Side-chain swaps in a minibinder against an HTH marR-type domain-containing protein

Target sequence: MPNTFVTNPSFFKLDATLKRIRNYWQKTFDIHKVDITVDQWLLIENLYKHKKITHNELAKLTSKDITTVSRIIELLVKKELVLREGSPQDRRKVFLQLTVKGADKYKEARPLVLEMRKTGWNHLTEDDFQELTRILDVIYNNVPDEVTLTKQVSEDK

Starting binder sequence: SSLSPEERASLRSFLEGILEFLLLFFGAPAAAGANENVTDSDFEDPEDAEAARNYRRIRRAVRRLQ

Co-folded model of the target and the binder:
Amino acid sequence: MPNTFVTNPSFFKLDATLKRIRNYWQKTFDIHKVDITVDQWLLIENLYKHKKITHNELAKLTSKDITTVSRIIELLVKKELVLREGSPQDRRKVFLQLTVKGADKYKEARPLVLEMRKTGWNHLTEDDFQELTRILDVIYNNVPDEVTLTKQVSEDK
Amino acid sequence: SSLSPEERASLRSFLEGILEFLLLFFGAPAAAGANENVTDSDFEDPEDAEAARNYRRIRRAVRRLQ
């Protein structure tokens, strides 16, 4: 039988919906001349909240691989929105933080982001959010834990 | 019950999409769930706490599929 996640209409719908949301956000940023991408916003928002963090921490917070985060951070440093700062306690540690210009960019974009989130949530209720949470719990519980996957591999040798 | 490599990659991609959805709609409060030490009392807004729990659980599932 076909792989249900590869051919599943729900997987296609999620992917298509995310692409539509990202295009809406990017067009909104472009129209208002915010001069950042959606991915740049996701990093900026987390840097604003968390102040000083490493590339690894930011990768966790944004669910991006470290190479992708490093590439986006390099662009943000070129825009003077982010700076890198070495740790006096550990020279191998590099912290990322927003510049004053980066914090101002966050404040400029935030009202647009709040409105876009409100629009995306139009006609949804608290009950819909609770149902989403229930569905996510079911999906989480269906994914085998690491112990189960390890035992299956060992038994197959 | 065991997943083929293609099925694992497809499920992981789907779960990563859910993480992006949570980041777009709930933002940095949801992302805070990546810190295993964060609890509900760290949030003023109950919706933020729930988004963080959702993010954490789905992120755990993604790591299991790596």

The binder has 66 residues and meets a mostly helical site. Its first helix lies against a hydrophobic surface that includes target Phe11, Leu14, Trp25 and Trp121. Its second helix touches target Glu45, Lys49 and Leu61, and its third runs along target Phe129 to Asp145 while also reaching target Lys60 to Ser63.

All structures and outcomes here are computed predictions about the interface, not measurements. Each mutant is built on and compared with the reference, the best design so far. Residues belong to the binder unless marked as the target's.

1. What do Glu7Lys, Ala31Glu and Arg64Gln do to the starting design? Result: Predicted affinity decreases sharply, and the start remains the reference. Arg64 hydrogen-bonds to target Tyr140, and Ala31 rests on target Leu61. Shortening the first and charging the second may undo both contacts, but the mutant cannot be placed reliably.

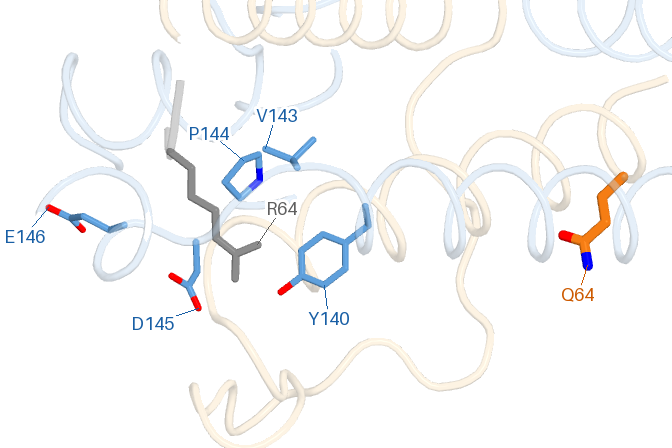
Arg64Gln laid onto the reference pose near target Tyr140 and Asp145, with the old side chain gray, the new one orange and target residues blue. Dashes in these pictures mark polar contacts in a single prediction; a bond that most other predictions lack is treated as absent in the text.

2. How does the binder fare with Ser13Glu, Asn54Gln and Tyr55Glu? Result: It is a poorer predicted binder, so the swaps are dropped. In the reference, Tyr55 hydrogen-bonds to target Ser63 and the backbone of target Lys60 and Leu61, while Asn54 bonds to target Thr133. The new pose is uncertain, though glutamate's inability to donate a hydrogen bond as tyrosine does may matter.

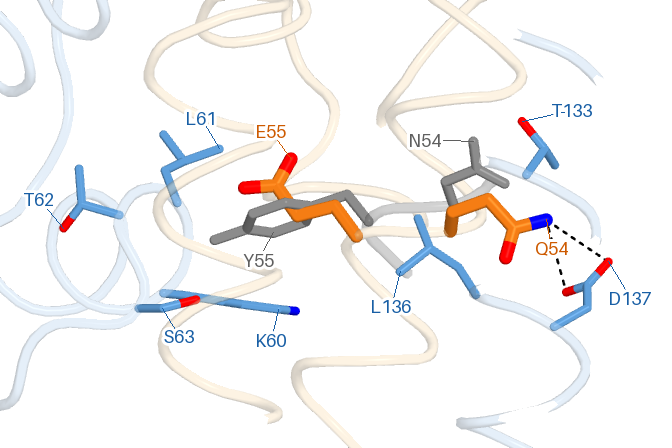
Asn54Gln and Tyr55Glu with target Lys60, Leu61, Ser63 and Thr133.

3. What follows from Ser2Arg, Ser10Ala and Glu47Arg? Result: Predicted affinity increases, and this mutant becomes the reference. Ser10 only grazes the target, whereas Ala10 settles against target Val6, a nonpolar neighbor that plausibly prefers a methyl to a hydroxyl. Arg47 keeps the contact with target Phe129, and Arg2 has no steady partner. No swap can be credited alone.

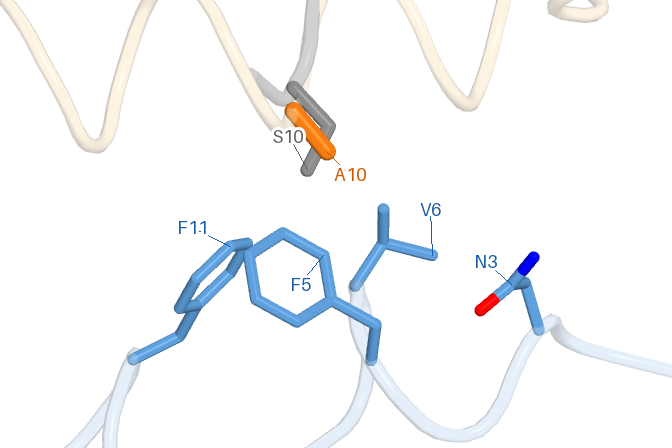
Ser10Ala beside target Phe5, Val6 and Phe11.

4. Do Arg47Met, Ile58Tyr and Ala61Trp help or hurt? Result: By the model, the mutant is far less likely to bind, and it is set aside. Ile58 sits against target Leu136 and Ala61 against target Val143. Large rings may not fit these spaces, although there is no dependable pose to confirm crowding.

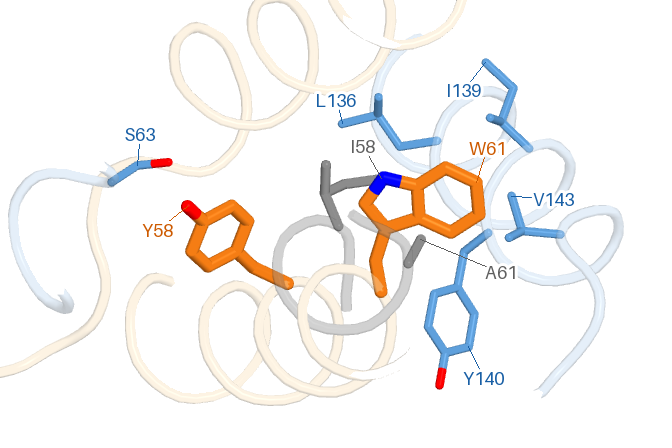
Ala61Trp and Ile58Tyr laid onto the reference pose near target Leu136 and Val143.

5. What is the effect of Leu11Met, Glu50Arg and Asn54Asp? Result: The set is predicted to be advantageous and is carried forward. Met11 keeps target Phe5 and also reaches target Val143. Arg50 trades a hydrogen bond to target Thr133 for a salt bridge with target Glu126, while Asp54 picks up a bond to that threonine. These gains seem to outweigh placing Asp54 near the like charge of target Asp137.

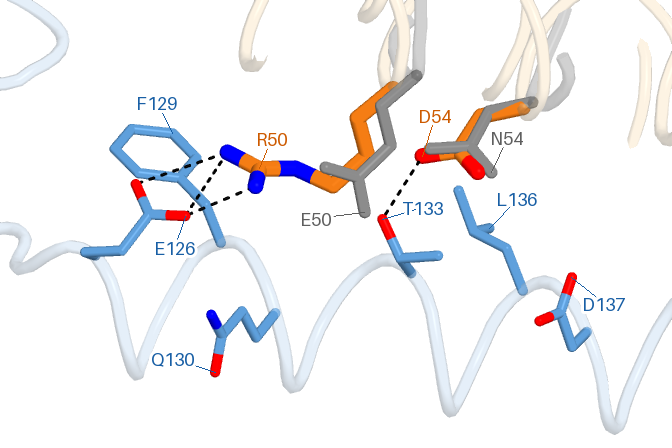
Glu50Arg and Asn54Asp with target Glu126, Thr133 and Asp137.

6. How does a mutant with Glu7Ile, Ala10Lys and Tyr55Arg compare? Result: It is far inferior by the score, so the reference stands. Tyr55 hydrogen-bonds to the backbone of target Lys60 and Ser63, and an arginine there might be repelled by the lysine. Lys10 would bring charge beside target Val6. Both ideas rest on the old contacts, as the new pose is unresolved.

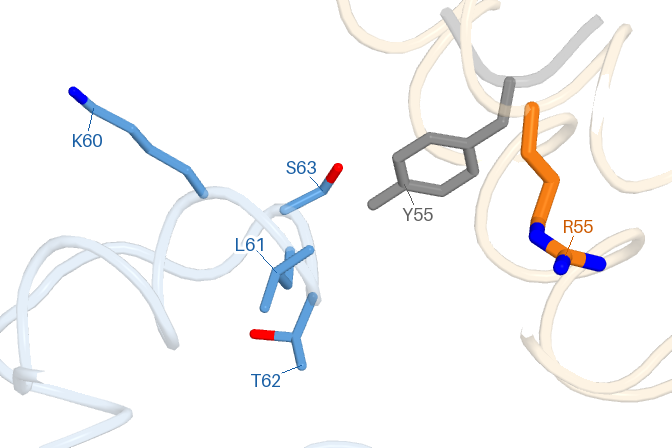
Tyr55Arg beside target Lys60 to Ser63.

7. What happens with Ala10Trp, Leu15Phe and Ala34Gln? Result: Predicted affinity decreases greatly, and none is kept. In the reference, Ala10 touches target Val6, Ala34 touches target Lys60, and Leu15 skims target Ile139 and Val143. All three swaps add bulk, which suggests crowding, but the model finds no convincing placement.

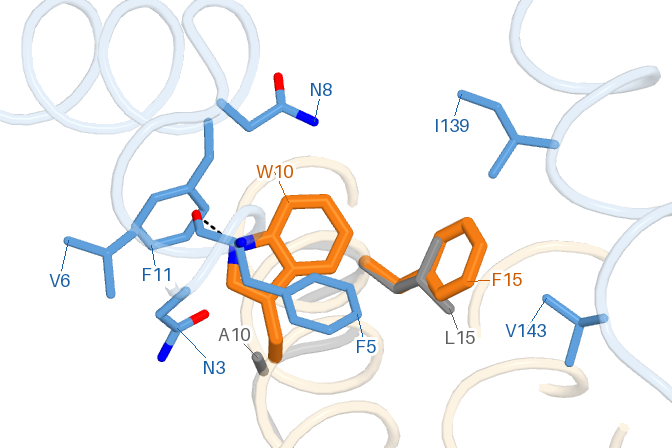
Ala10Trp and Leu15Phe near target Val6, Ile139 and Val143.

8. Where do Gly17Asp, Arg50Ile and Arg57Phe leave the design? Result: It is a much poorer predicted binder and is discarded. Removing the arginines costs the salt bridges to target Glu126 and Asp137, although Phe57 still lies against target Tyr140. Asp17 puts a charge against target Leu14 and Leu18, close to the like-charged target Asp15. The pose shifts, perhaps in response to these mismatches.

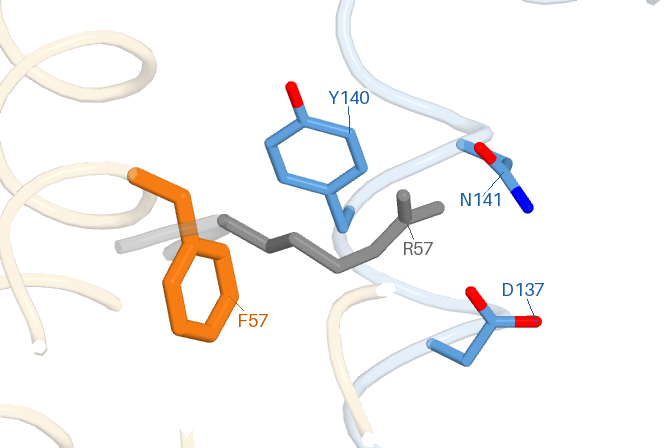
Arg57Phe with target Asp137, Tyr140 and Asn141.

9. What comes of Ser13Arg, Pro29Asn and Arg59Gln? Result: The mutant is more likely to bind, by the model, and takes over as the reference. Arg59 sits near the like charge of target Lys60, whereas neutral Gln59 hydrogen-bonds to that residue's backbone and to target Ser63. Asn29 adds a hydrogen bond to target Lys49, and Arg13 makes no lasting contact. Less repulsion and the new bonds are the likely reasons.

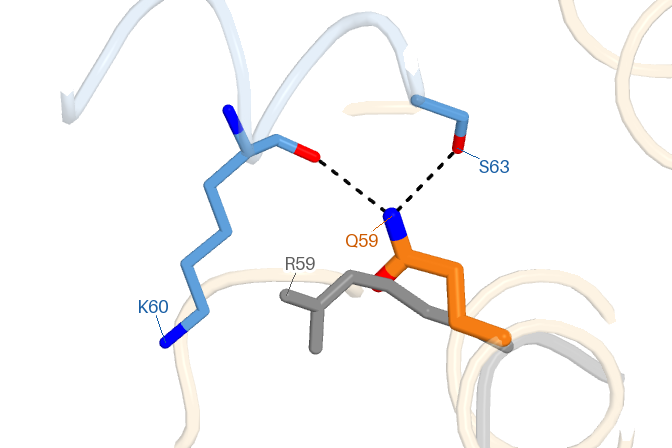
Arg59Gln beside target Lys60 and Ser63.

10. How do Ala10Ser, Met11Leu and Gln59Val affect the binder? Result: Predicted affinity decreases, leaving the reference unchanged. Valine's side chain cannot form Gln59's hydrogen bonds to target Lys60 and Ser63, and Ser10 only brushes target Phe5, which Ala10 rests against. Leu11 keeps its contact with that ring, so the other two swaps are the likelier causes.

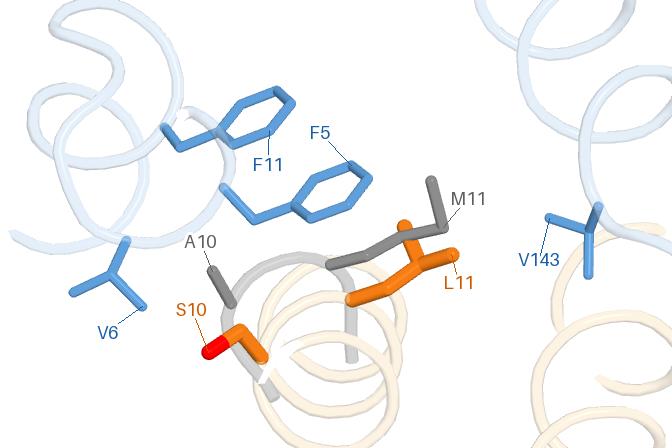
Ala10Ser and Met11Leu near target Phe5 and Val6.

11. What do Arg8Glu, Leu24His and Phe26Leu bring? Result: Together they are predicted to be very damaging, and they are dropped. Leu24 lies against target Trp25, and Phe26 against target Trp121 and Phe129, while Arg8 has no stable partner. A polar histidine and a smaller leucine may cover these aromatics poorly, though the mutant's pose is too uncertain to tell.

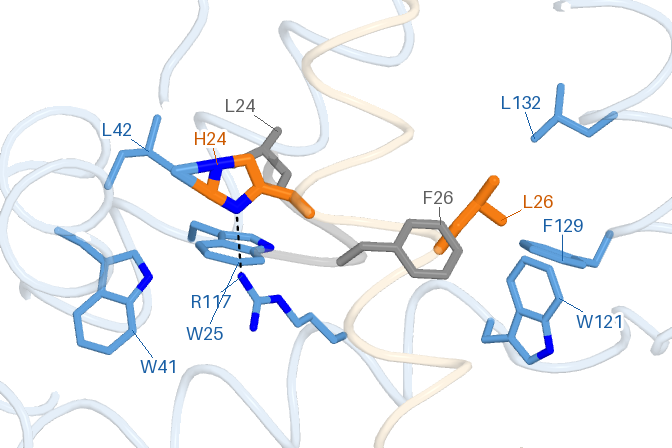
Leu24His and Phe26Leu with target Trp25, Trp121 and Phe129.

12. Is the design better or worse with Arg50Glu, Ile58Val and Gln59Arg? Result: It is inferior by the score and is not retained. Glu50 loses the salt bridge with target Glu126, and the shorter Val58 scarcely reaches target Leu136. Arg59 gives up glutamine's hydrogen bonds and returns a positive charge to the vicinity of target Lys60. Any of these could contribute.

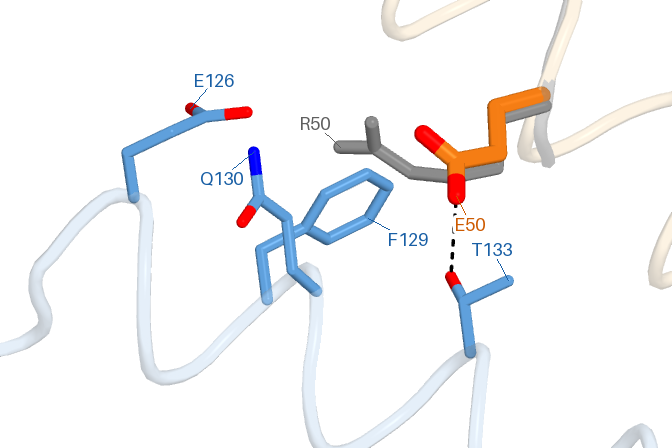
Arg50Glu with target Glu126, Phe129 and Thr133.

13. How do Phe25Trp, Gly27Asn and Arg47Lys turn out? Result: Binding becomes far less likely, by the model, and the reference holds. Trp25 keeps target Ile21 and reaches target Tyr24 and Met116, Asn27 hydrogen-bonds to target Lys49, and Lys47 meets target Trp121 and Phe129. Ala28 loses its hold on target Glu45, but the contacts do not readily explain so large a fall.

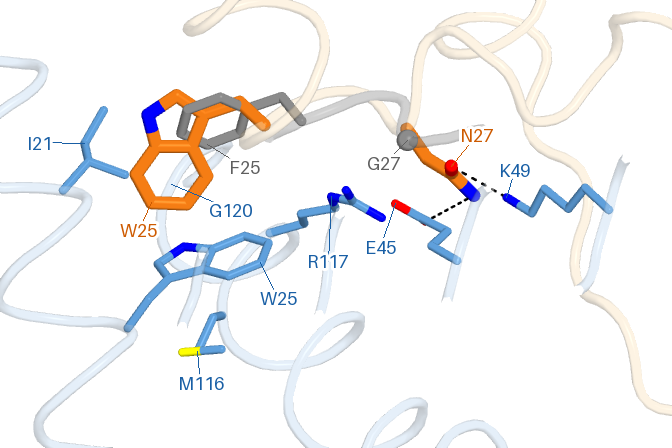
Phe25Trp and Gly27Asn near target Ile21, Glu45, Lys49 and Met116.

14. What changes with Ser1Val, Gly27Tyr and Ala34Met? Result: Predicted affinity decreases steeply, so the swaps are left behind. Val1 finds target Pro144, and Tyr27 lies against target Glu45, Leu114 and Arg117. However, position 34 loses its backbone hydrogen bond to target Lys60, and Ala28 leaves target Asn46 and Lys49. The added bulk may displace the binder's second helix.

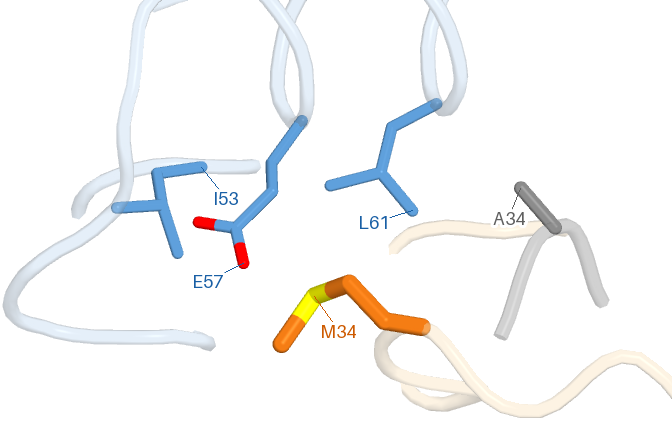
Ala34Met near target Ile53 and Leu61, with the old binder laid onto the new pose.

15. What is the outcome of Phe25Val, Ala34Phe and Arg50Tyr? Result: This mutant is far inferior by the score and goes no further. Val25 still touches target Trp121 but lacks the ring's contacts with target Ile21 and Gly120. Phe34 loses the backbone bond to target Lys60, and Tyr50 exchanges the salt bridge for a hydrogen bond to target Gln130, apparently too little compensation.

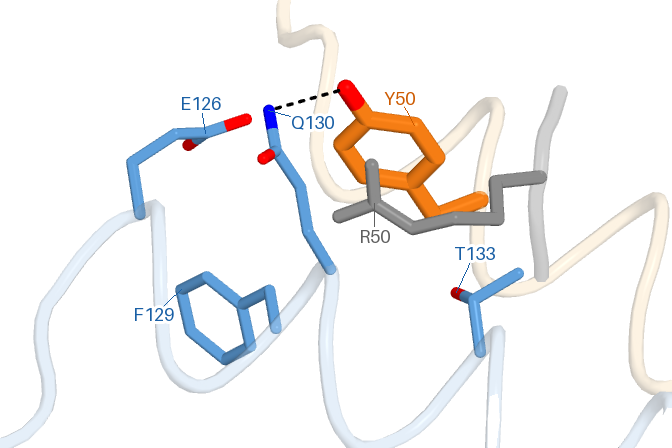
Arg50Tyr beside target Glu126 and Gln130.

16. How does the design respond to Phe21Leu, Leu23Ile and Ala51Val? Result: It becomes a much poorer predicted binder, and the reference stays. Leu21 lies against target Leu14 and Leu18 instead of target Trp121, while Ile23 adds target Leu42 and Val51 meets target Phe129. Elsewhere, Arg50's salt bridge and Asp54's hydrogen bond disappear, suggesting that even conservative swaps can disturb how the helices sit.

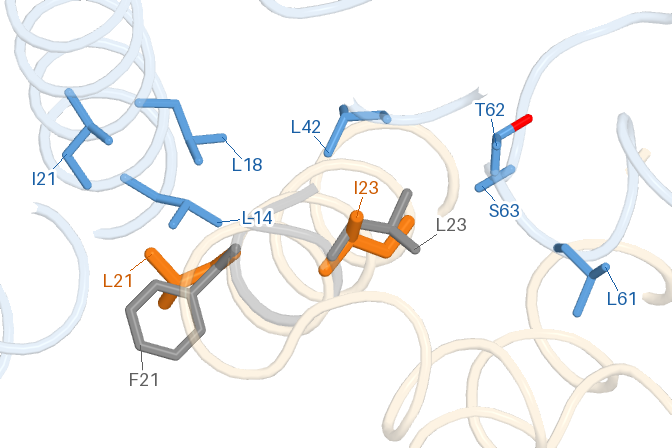
Leu23Ile and Phe21Leu with target Leu14, Leu18, Leu42 and Thr62.

The best design overall is mutant 9, a far better predicted binder than the start. It carries Ser2Arg, Ser10Ala, Leu11Met, Ser13Arg, Pro29Asn, Glu47Arg, Glu50Arg, Asn54Asp and Arg59Gln.

Final binder sequence: SRLSPEERAAMRRFLEGILEFLLLFFGANAAAGANENVTDSDFEDPRDARAARDYRRIQRAVRRLQ

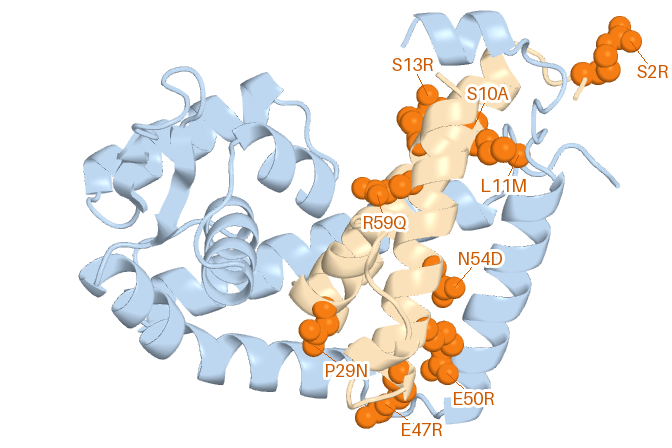
The final complex, with the target pale blue, the binder pale orange and side chains that differ from the start as orange spheres.

Because the swaps come in groups, the needs of single positions are inferences. The predictions favor a hydrophobic first helix, with Phe21, Phe25 and Phe26 around target Trp121, Leu24 on target Trp25, and nonpolar Ala10 and Met11 by target Phe5. They favor small residues at 27, 31, 34 and 61, and isoleucine at 58 against target Leu136.

Around this core, they favor matched polar partners: Arg50 and Arg57 opposite target Glu126 and Asp137, Arg64 by target Tyr140 and Asp145, Asn29 by target Lys49, and neutral hydrogen-bonding Tyr55 and Gln59 along target Lys60 to Ser63. They disfavor enlarging the small residues, shrinking the phenylalanines, removing the salt bridges and placing charge at 55 or 59. Extra contacts are no assurance of higher predicted affinity when existing ones are lost.